The binder covers a patch of BrnT, a bacterial toxin, where strands bearing hydrophobic side chains lie beside a helix, with arginines on both strands and helix.

Target sequence: MHVQRFEWDSRNTEHIGRHAVEPVDAEAVCRSQRSVVVRGREGRYLVYGQTPEGRYLFTVLHAYGGGVVRVITSRDMSDSERQFYQRRG

Starting minibinder, 94 residues: QYLLNESMFDNLTPAKAKKIVAQYRKAVNARFDELIAAASGKEAKKLKKEQKDVNADLDYALKAFKEEDEDDEPGVGYQTFVIVIRDINDILYQ

Here is the predicted structure of the unmutated complex.
Amino acid sequence: MHVQRFEWDSRNTEHIGRHAVEPVDAEAVCRSQRSVVVRGREGRYLVYGQTPEGRYLFTVLHAYGGGVVRVITSRDMSDSERQFYQRRG
Amino acid sequence: QYLLNESMFDNLTPAKAKKIVAQYRKAVNARFDELIAAASGKEAKKLKKEQKDVNADLDYALKAFKEEDEDDEPGVGYQTFVIVIRDINDILYQ
Repeated sequence: MHVQRFEWDSRNTEHIGRHAVEPVDAEAVCRSQRSVVVRGREGRYLVYGQTPEGRYLFTVLHAYGGGVVRVITSRDMSDSERQFYQRRG
Repeated sequence: QYLLNESMFDNLTPAKAKKIVAQYRKAVNARFDELIAAASGKEAKKLKKEQKDVNADLDYALKAFKEEDEDDEPGVGYQTFVIVIRDINDILYQ
């Protein structure tokens, strides 16, 4: 997955803000080579990764094509999500 | 050949998700048992670990569907289930 640009508006910014996630945090995990990325259909991706500060985030993306993505949600990983990440990492 | 079909995720219920996971667990274990029987030493050990990990991923997929986080956007648990099952399908039939 190659990301050129993130699409942000008030809706997705406010949504992840409810999880105390800033756009910069979500972007960092999506760009990280250490992240585990699982590709779905219709441009959907699950991204399991850590911020530079070590925070474990579960992030869902929609990819429009041409390297443009939208963060659908981003939040702290559950215990089972961390275990999945560690198995794949 | 394929366990995956376009309609298997339609109107997904916990019972249907459990059946899908059971079908994939059977196929995964049969395939890895075959690969392990044909391998030796370090390769067999690596395959046994991979089999354990894929079985754990099946458990995760079902749990994600059944225990959707209430703070998530609606349908994230469903999406997680579908995406993980499709990934496992690729492991089997790639």

All structures and binding effects here are predictions, and experiments might disagree. Each candidate mutates the parent, the best binder so far, and replaces it only by ranking higher.

## Candidate 1

Problem: Is it true that tyrosine 60 to glutamate would leave binding unaffected?

Solution: No, predicted binding drops sharply. In the parent, Tyr60 on helix 2 hydrogen-bonds to target Tyr48 and rests against Tyr48, Ser80, Glu81 and Phe84. The mutant cannot be placed reliably, perhaps because it loses the ring and brings negative charge near target Glu81.

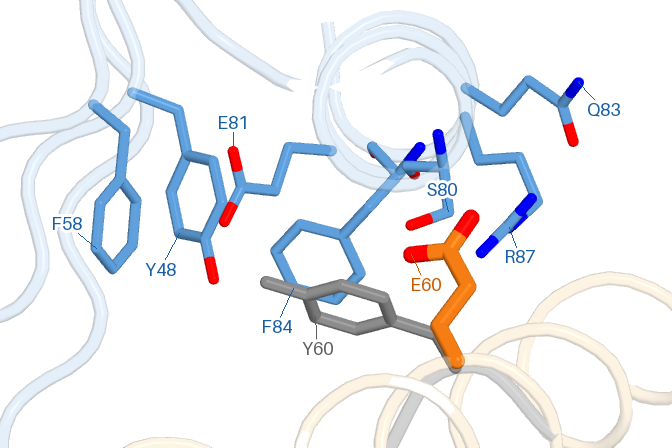
Tyrosine 60 (gray) to glutamate (orange), overlaid on the parent's pose, with target residues including Tyr48, Glu81 and Phe84 in blue. Throughout, dashed lines are the polar contacts of just the one model drawn; the text goes by what most predictions agree on, which may be fewer bonds.

## Candidate 2

Problem: Could alanine 56 to methionine boost binding?

Solution: No, it is predicted to reduce binding. Ala56, on helix 2, sits against target Arg87. Methionine yields no dependable pose, suggesting little room for a long side chain.

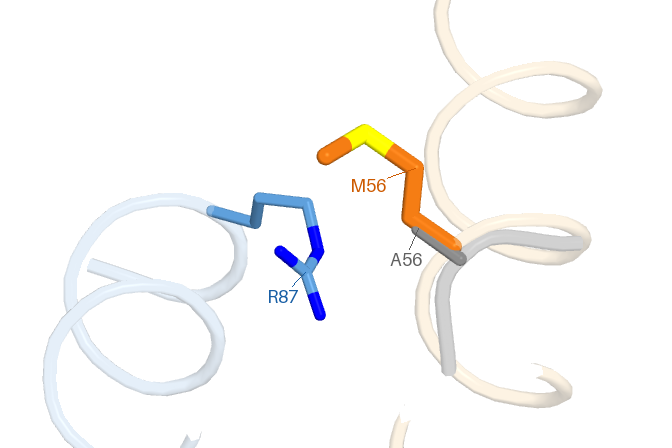
Alanine 56 to methionine, with target Arg87.

## Candidate 3

Problem: Good or bad for binding: aspartate 53 to glutamate with aspartate 57 to glutamate?

Solution: Very bad, by prediction. Both helix 2 aspartates meet target Arg87, and Asp57 forms salt bridges with it and Arg88 while touching Phe84. The mutant keeps its charges, yet its placement becomes uncertain. Length may matter, though neither mutation can be blamed alone.

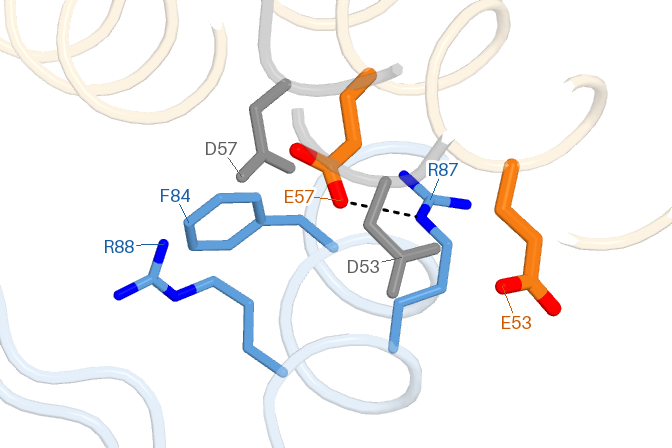
Aspartates 53 and 57 to glutamate, with target Phe84, Arg87 and Arg88.

## Candidate 4

Problem: With tyrosine 60 to phenylalanine and glutamate 73 to glutamine, would the binder hold on more firmly?

Solution: No, far less firmly in the model, with no clear pose. Phenylalanine lacks the hydroxyl that bonds to target Tyr48, while glutamine neutralizes a loop residue lying against target Ile72. Either loss could be responsible.

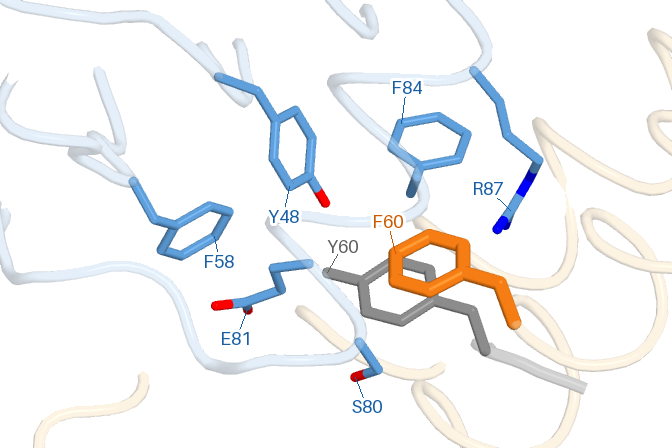
Tyrosine 60 to phenylalanine, with target Tyr48 and Phe84.

## Candidate 5

Problem: Would you expect tyrosine 60 to asparagine to help the binder engage?

Solution: No, it is expected to hinder engagement greatly, and no convincing complex emerges. Asparagine can form hydrogen bonds but is probably too short to reach target Tyr48 and cover Phe84.

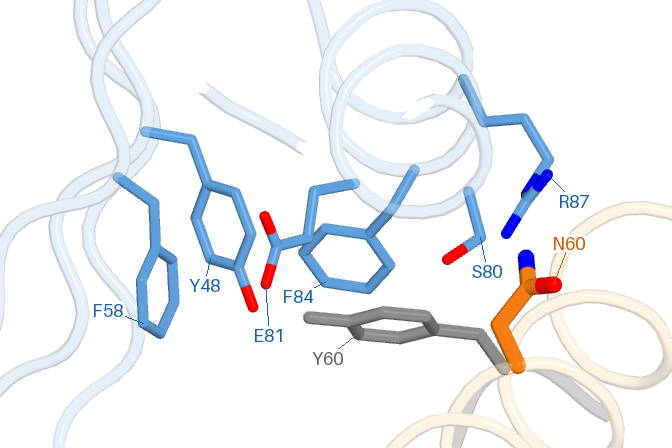
Tyrosine 60 to asparagine, overlaid on the parent's pose, with target Tyr48 and Phe84.

## Candidate 6

Problem: For valine 76 to alanine, which way does binding move?

Solution: Steeply downward, by prediction. Val76, on helix 3, contacts target Phe58. Alanine leaves the pose in doubt, plausibly because its lone methyl cannot sustain that hydrophobic contact.

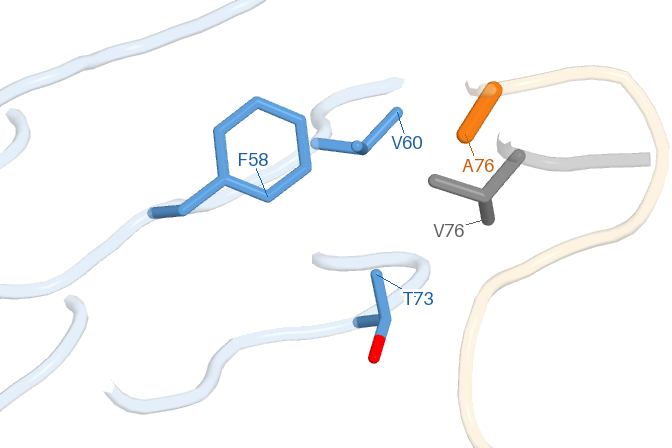
Valine 76 to alanine, with target Phe58 and Val60.

## Candidate 7

Problem: Is it true that alanine 56 to isoleucine would make no difference?

Solution: No, computed binding falls a long way. A branched side chain replaces the methyl against target Arg87, and the binder has no reliable placement. As with methionine, crowding is a likely cause.

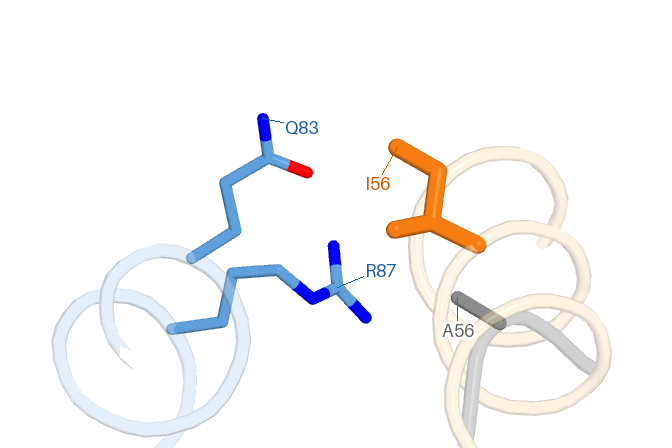
Alanine 56 to isoleucine, with target Gln83 and Arg87.

## Candidate 8

Problem: Could tyrosine 60 to leucine strengthen binding?

Solution: No, predicted binding is much weaker and the pose unresolved. Leucine offers neither a flat ring nor a hydrogen bond to target Tyr48, so hydrophobicity alone seems insufficient.

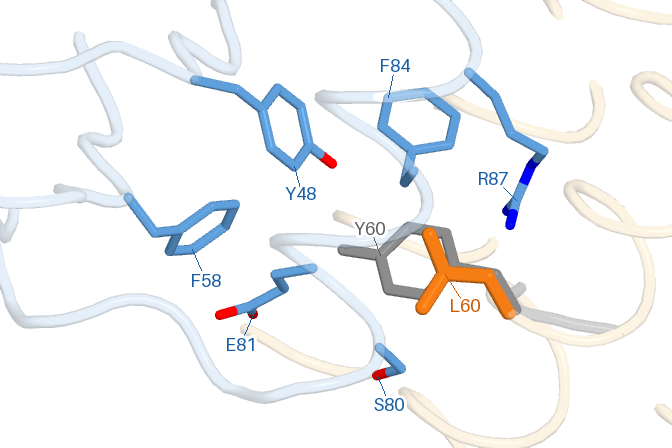
Tyrosine 60 to leucine, overlaid on the parent's pose, with target Tyr48 and Phe84.

## Candidate 9

Problem: Good or bad for binding: tyrosine 60 to glutamine?

Solution: Very bad in the model, which finds no trustworthy arrangement. A flexible amide apparently cannot replace the ring lying against target Tyr48 and Phe84.

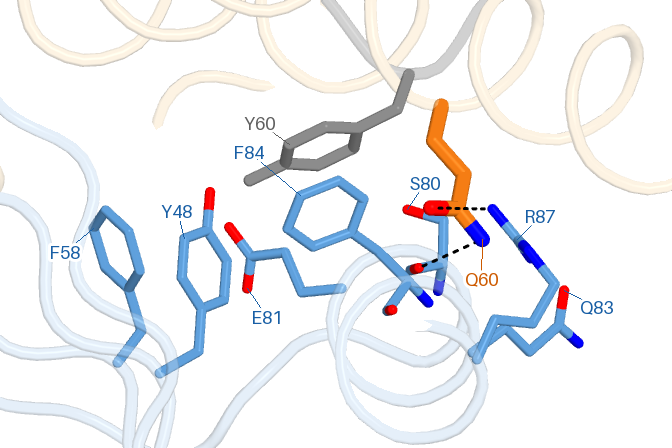
Tyrosine 60 to glutamine, with target Tyr48, Ser80 and Phe84.

## Candidate 10

Problem: Given glutamate 6 to tryptophan and alanine 56 to glutamine, would the binder grip more firmly?

Solution: No, its predicted grip is far weaker and its position unclear. Tryptophan cannot keep the salt bridge from loop residue Glu6 to target Arg41, and glutamine may crowd target Arg87. Their effects cannot be separated.

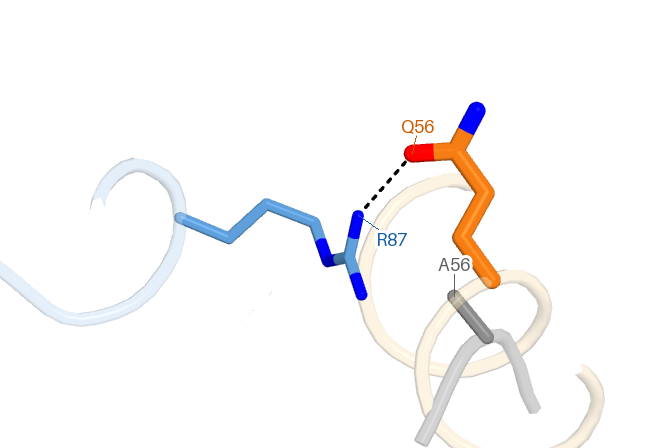
Alanine 56 to glutamine, with target Arg87.

## Candidate 11

Problem: Would you expect glutamine 79 to tyrosine to help engagement?

Solution: Yes, it is predicted to help, and this candidate becomes the parent. Gln79, on helix 3, hydrogen-bonds to target Arg44, whereas tyrosine only grazes it. These contacts do not explain the gain.

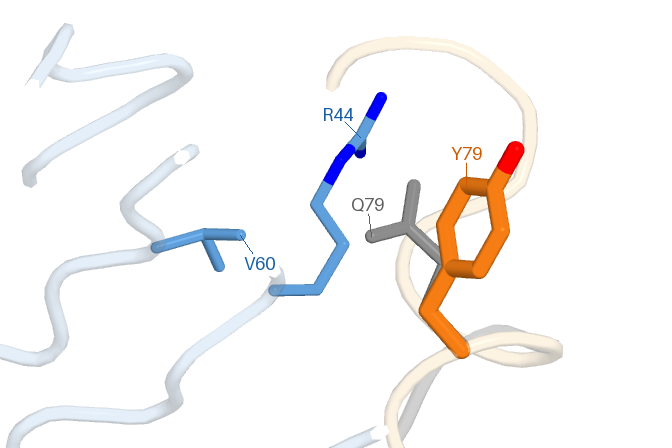
Glutamine 79 to tyrosine, with target Arg44 and Val60.

## Candidate 12

Problem: For isoleucine 83 to alanine, in which direction does binding change?

Solution: Strongly upward, by prediction, and the mutation is carried forward. On helix 3, Ile83 contacts target Val38, Gly40 and Leu46, while alanine rests on Val38 and Arg39. Binder Glu6 and Asp10 gain salt bridges to target Arg41, and binder Phe9 settles against it, although binder Asp69 loses its bridge to target Arg75. The smaller side chain may let the binder seat better on this strand.

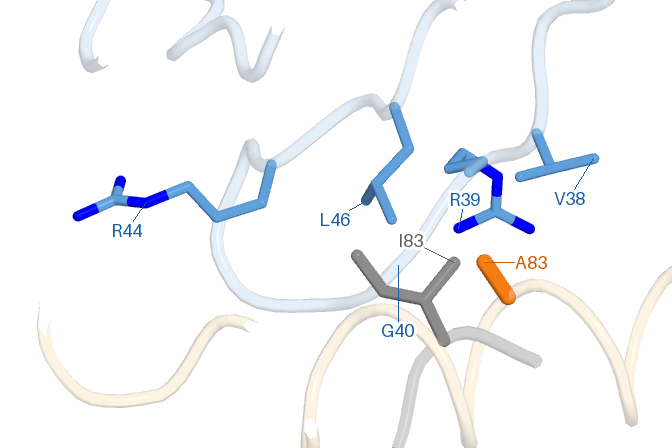
Isoleucine 83 to alanine, with target Val38, Arg39, Gly40 and Leu46.

## Candidate 13

Problem: Is it true that aspartate 10 to methionine would leave binding unchanged?

Solution: No, modelled binding drops. This loop position gives up its salt bridge to target Arg41, the probable cause, and uncharged methionine finds no lasting partner. Binder Ala83 and Arg86 also lose contacts with target Arg39.

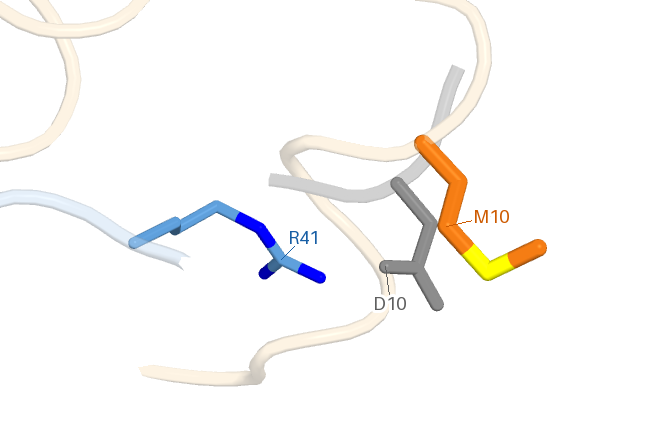
Aspartate 10 to methionine, with target Arg41.

## Candidate 14

Problem: Could aspartate 57 to serine boost binding?

Solution: No, it greatly reduces predicted binding and leaves the pose uncertain. Small, neutral serine cannot reproduce the salt bridges to target Arg87 and Arg88, which suggests that the charge matters.

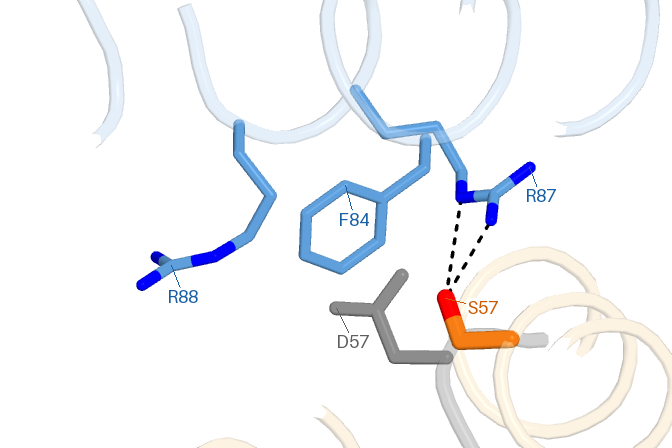
Aspartate 57 to serine, with target Phe84, Arg87 and Arg88.

## Candidate 15

Problem: Good or bad for binding: lysine 66 to leucine with tyrosine 79 to glutamine?

Solution: Good, by prediction, and both enter the parent. Position 66, on helix 2, has no stable target contact before or after. Tyr79 by now lies against target Arg41, Glu42 and Arg44, hydrogen-bonding to Glu42. The restored glutamine touches both arginines and bonds to the Arg41 backbone. Elsewhere, the backbone of binder Ala56 gains a hydrogen bond to target Arg87, and binder Arg86 is no longer near the like charge of target Arg41. Neither mutation can take sole credit.

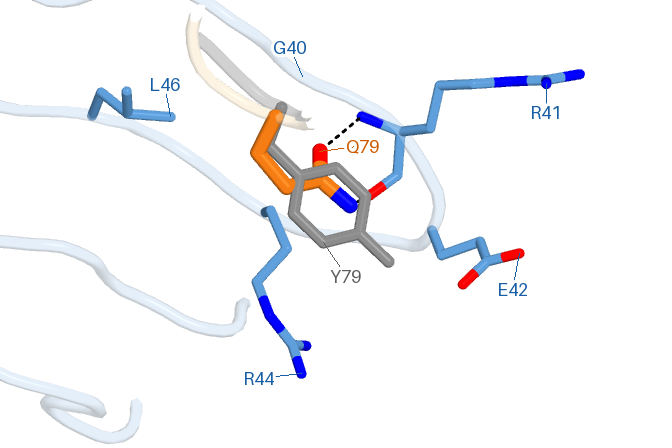
Tyrosine 79 to glutamine, with target Arg41, Glu42 and Arg44.

## Candidate 16

Problem: With aspartate 57 to tyrosine, would the binder hold more firmly?

Solution: No, much less firmly in the model, with no settled pose. A bulky neutral ring forfeits the salt bridges to target Arg87 and Arg88 and may crowd Phe84.

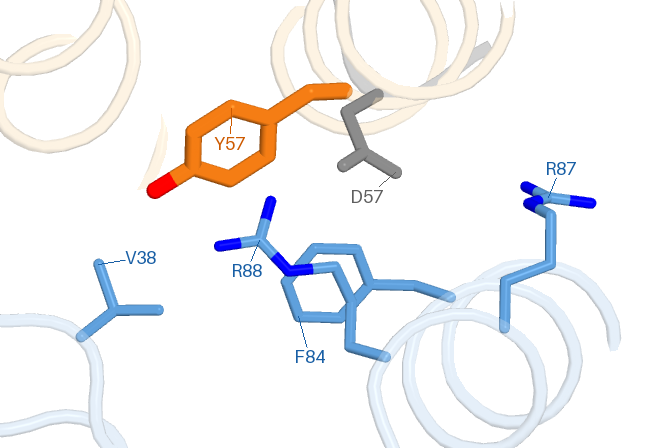
Aspartate 57 to tyrosine, with target Phe84, Arg87 and Arg88.

## Candidate 17

Problem: Would you expect tyrosine 60 to glutamine to help the current parent?

Solution: No, it is predicted to hinder binding severely. Glutamine still touches target Ser80 and adds a hydrogen bond to Arg87, but loses Tyr48, Glu81 and Phe84. Binder Ala56 also parts from target Arg87. The new bond seems a poor exchange for the ring's contacts.

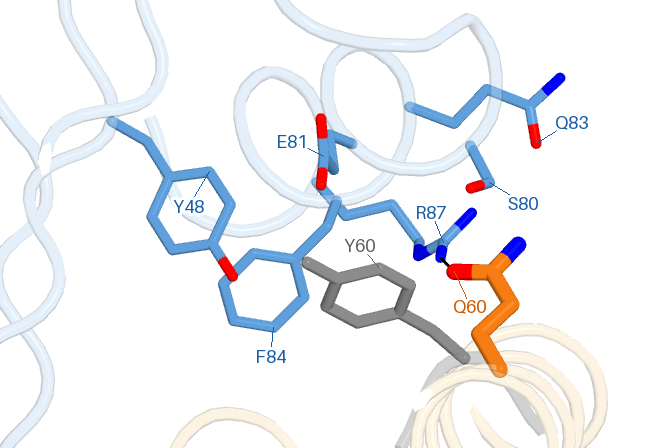
Tyrosine 60 to glutamine, with target Tyr48, Ser80 and Arg87.

## Candidate 18

Problem: For valine 76 to histidine, which way does binding go?

Solution: Downward: computed binding deteriorates. Valine nestles against target Phe58 and Val60, whereas histidine makes no persistent contact, and binder Glu73 loses touch with target Ile72. A larger, polar ring probably suits this hydrophobic patch poorly.

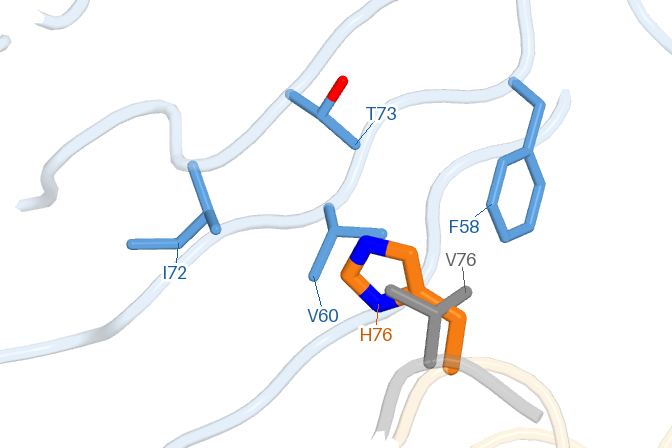
Valine 76 to histidine, with target Phe58, Val60 and Ile72.

## What the target wants

Candidate 15 is the best overall, with far better predicted binding than the start. Its net mutations are lysine 66 to leucine and isoleucine 83 to alanine.

Final sequence: QYLLNESMFDNLTPAKAKKIVAQYRKAVNARFDELIAAASGKEAKKLKKEQKDVNADLDYALKAFLEEDEDDEPGVGYQTFVAVIRDINDILYQ

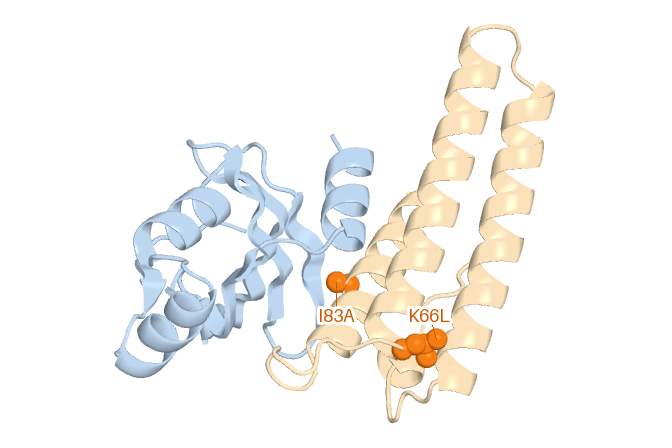
The final complex, target pale blue and binder pale orange, with side chains that differ from the start as orange spheres.

On binder helix 2, the predictions favor tyrosine at 60 against target Tyr48 and Phe84, aspartate at 57 for target Arg87 and Arg88, and a small alanine at 56. On helix 3, they favor hydrophobic valine at 76 against target Phe58 and Val60, and alanine over isoleucine at 83, while the preference at 79 remains unsettled. In the loop, they favor acidic partners for target Arg41, with clearer evidence for Asp10 than Glu6.

They argue against replacing binder Tyr60, enlarging Ala56, removing the charge of Asp10 or Asp57, and trading Val76 for something smaller or for a polar ring.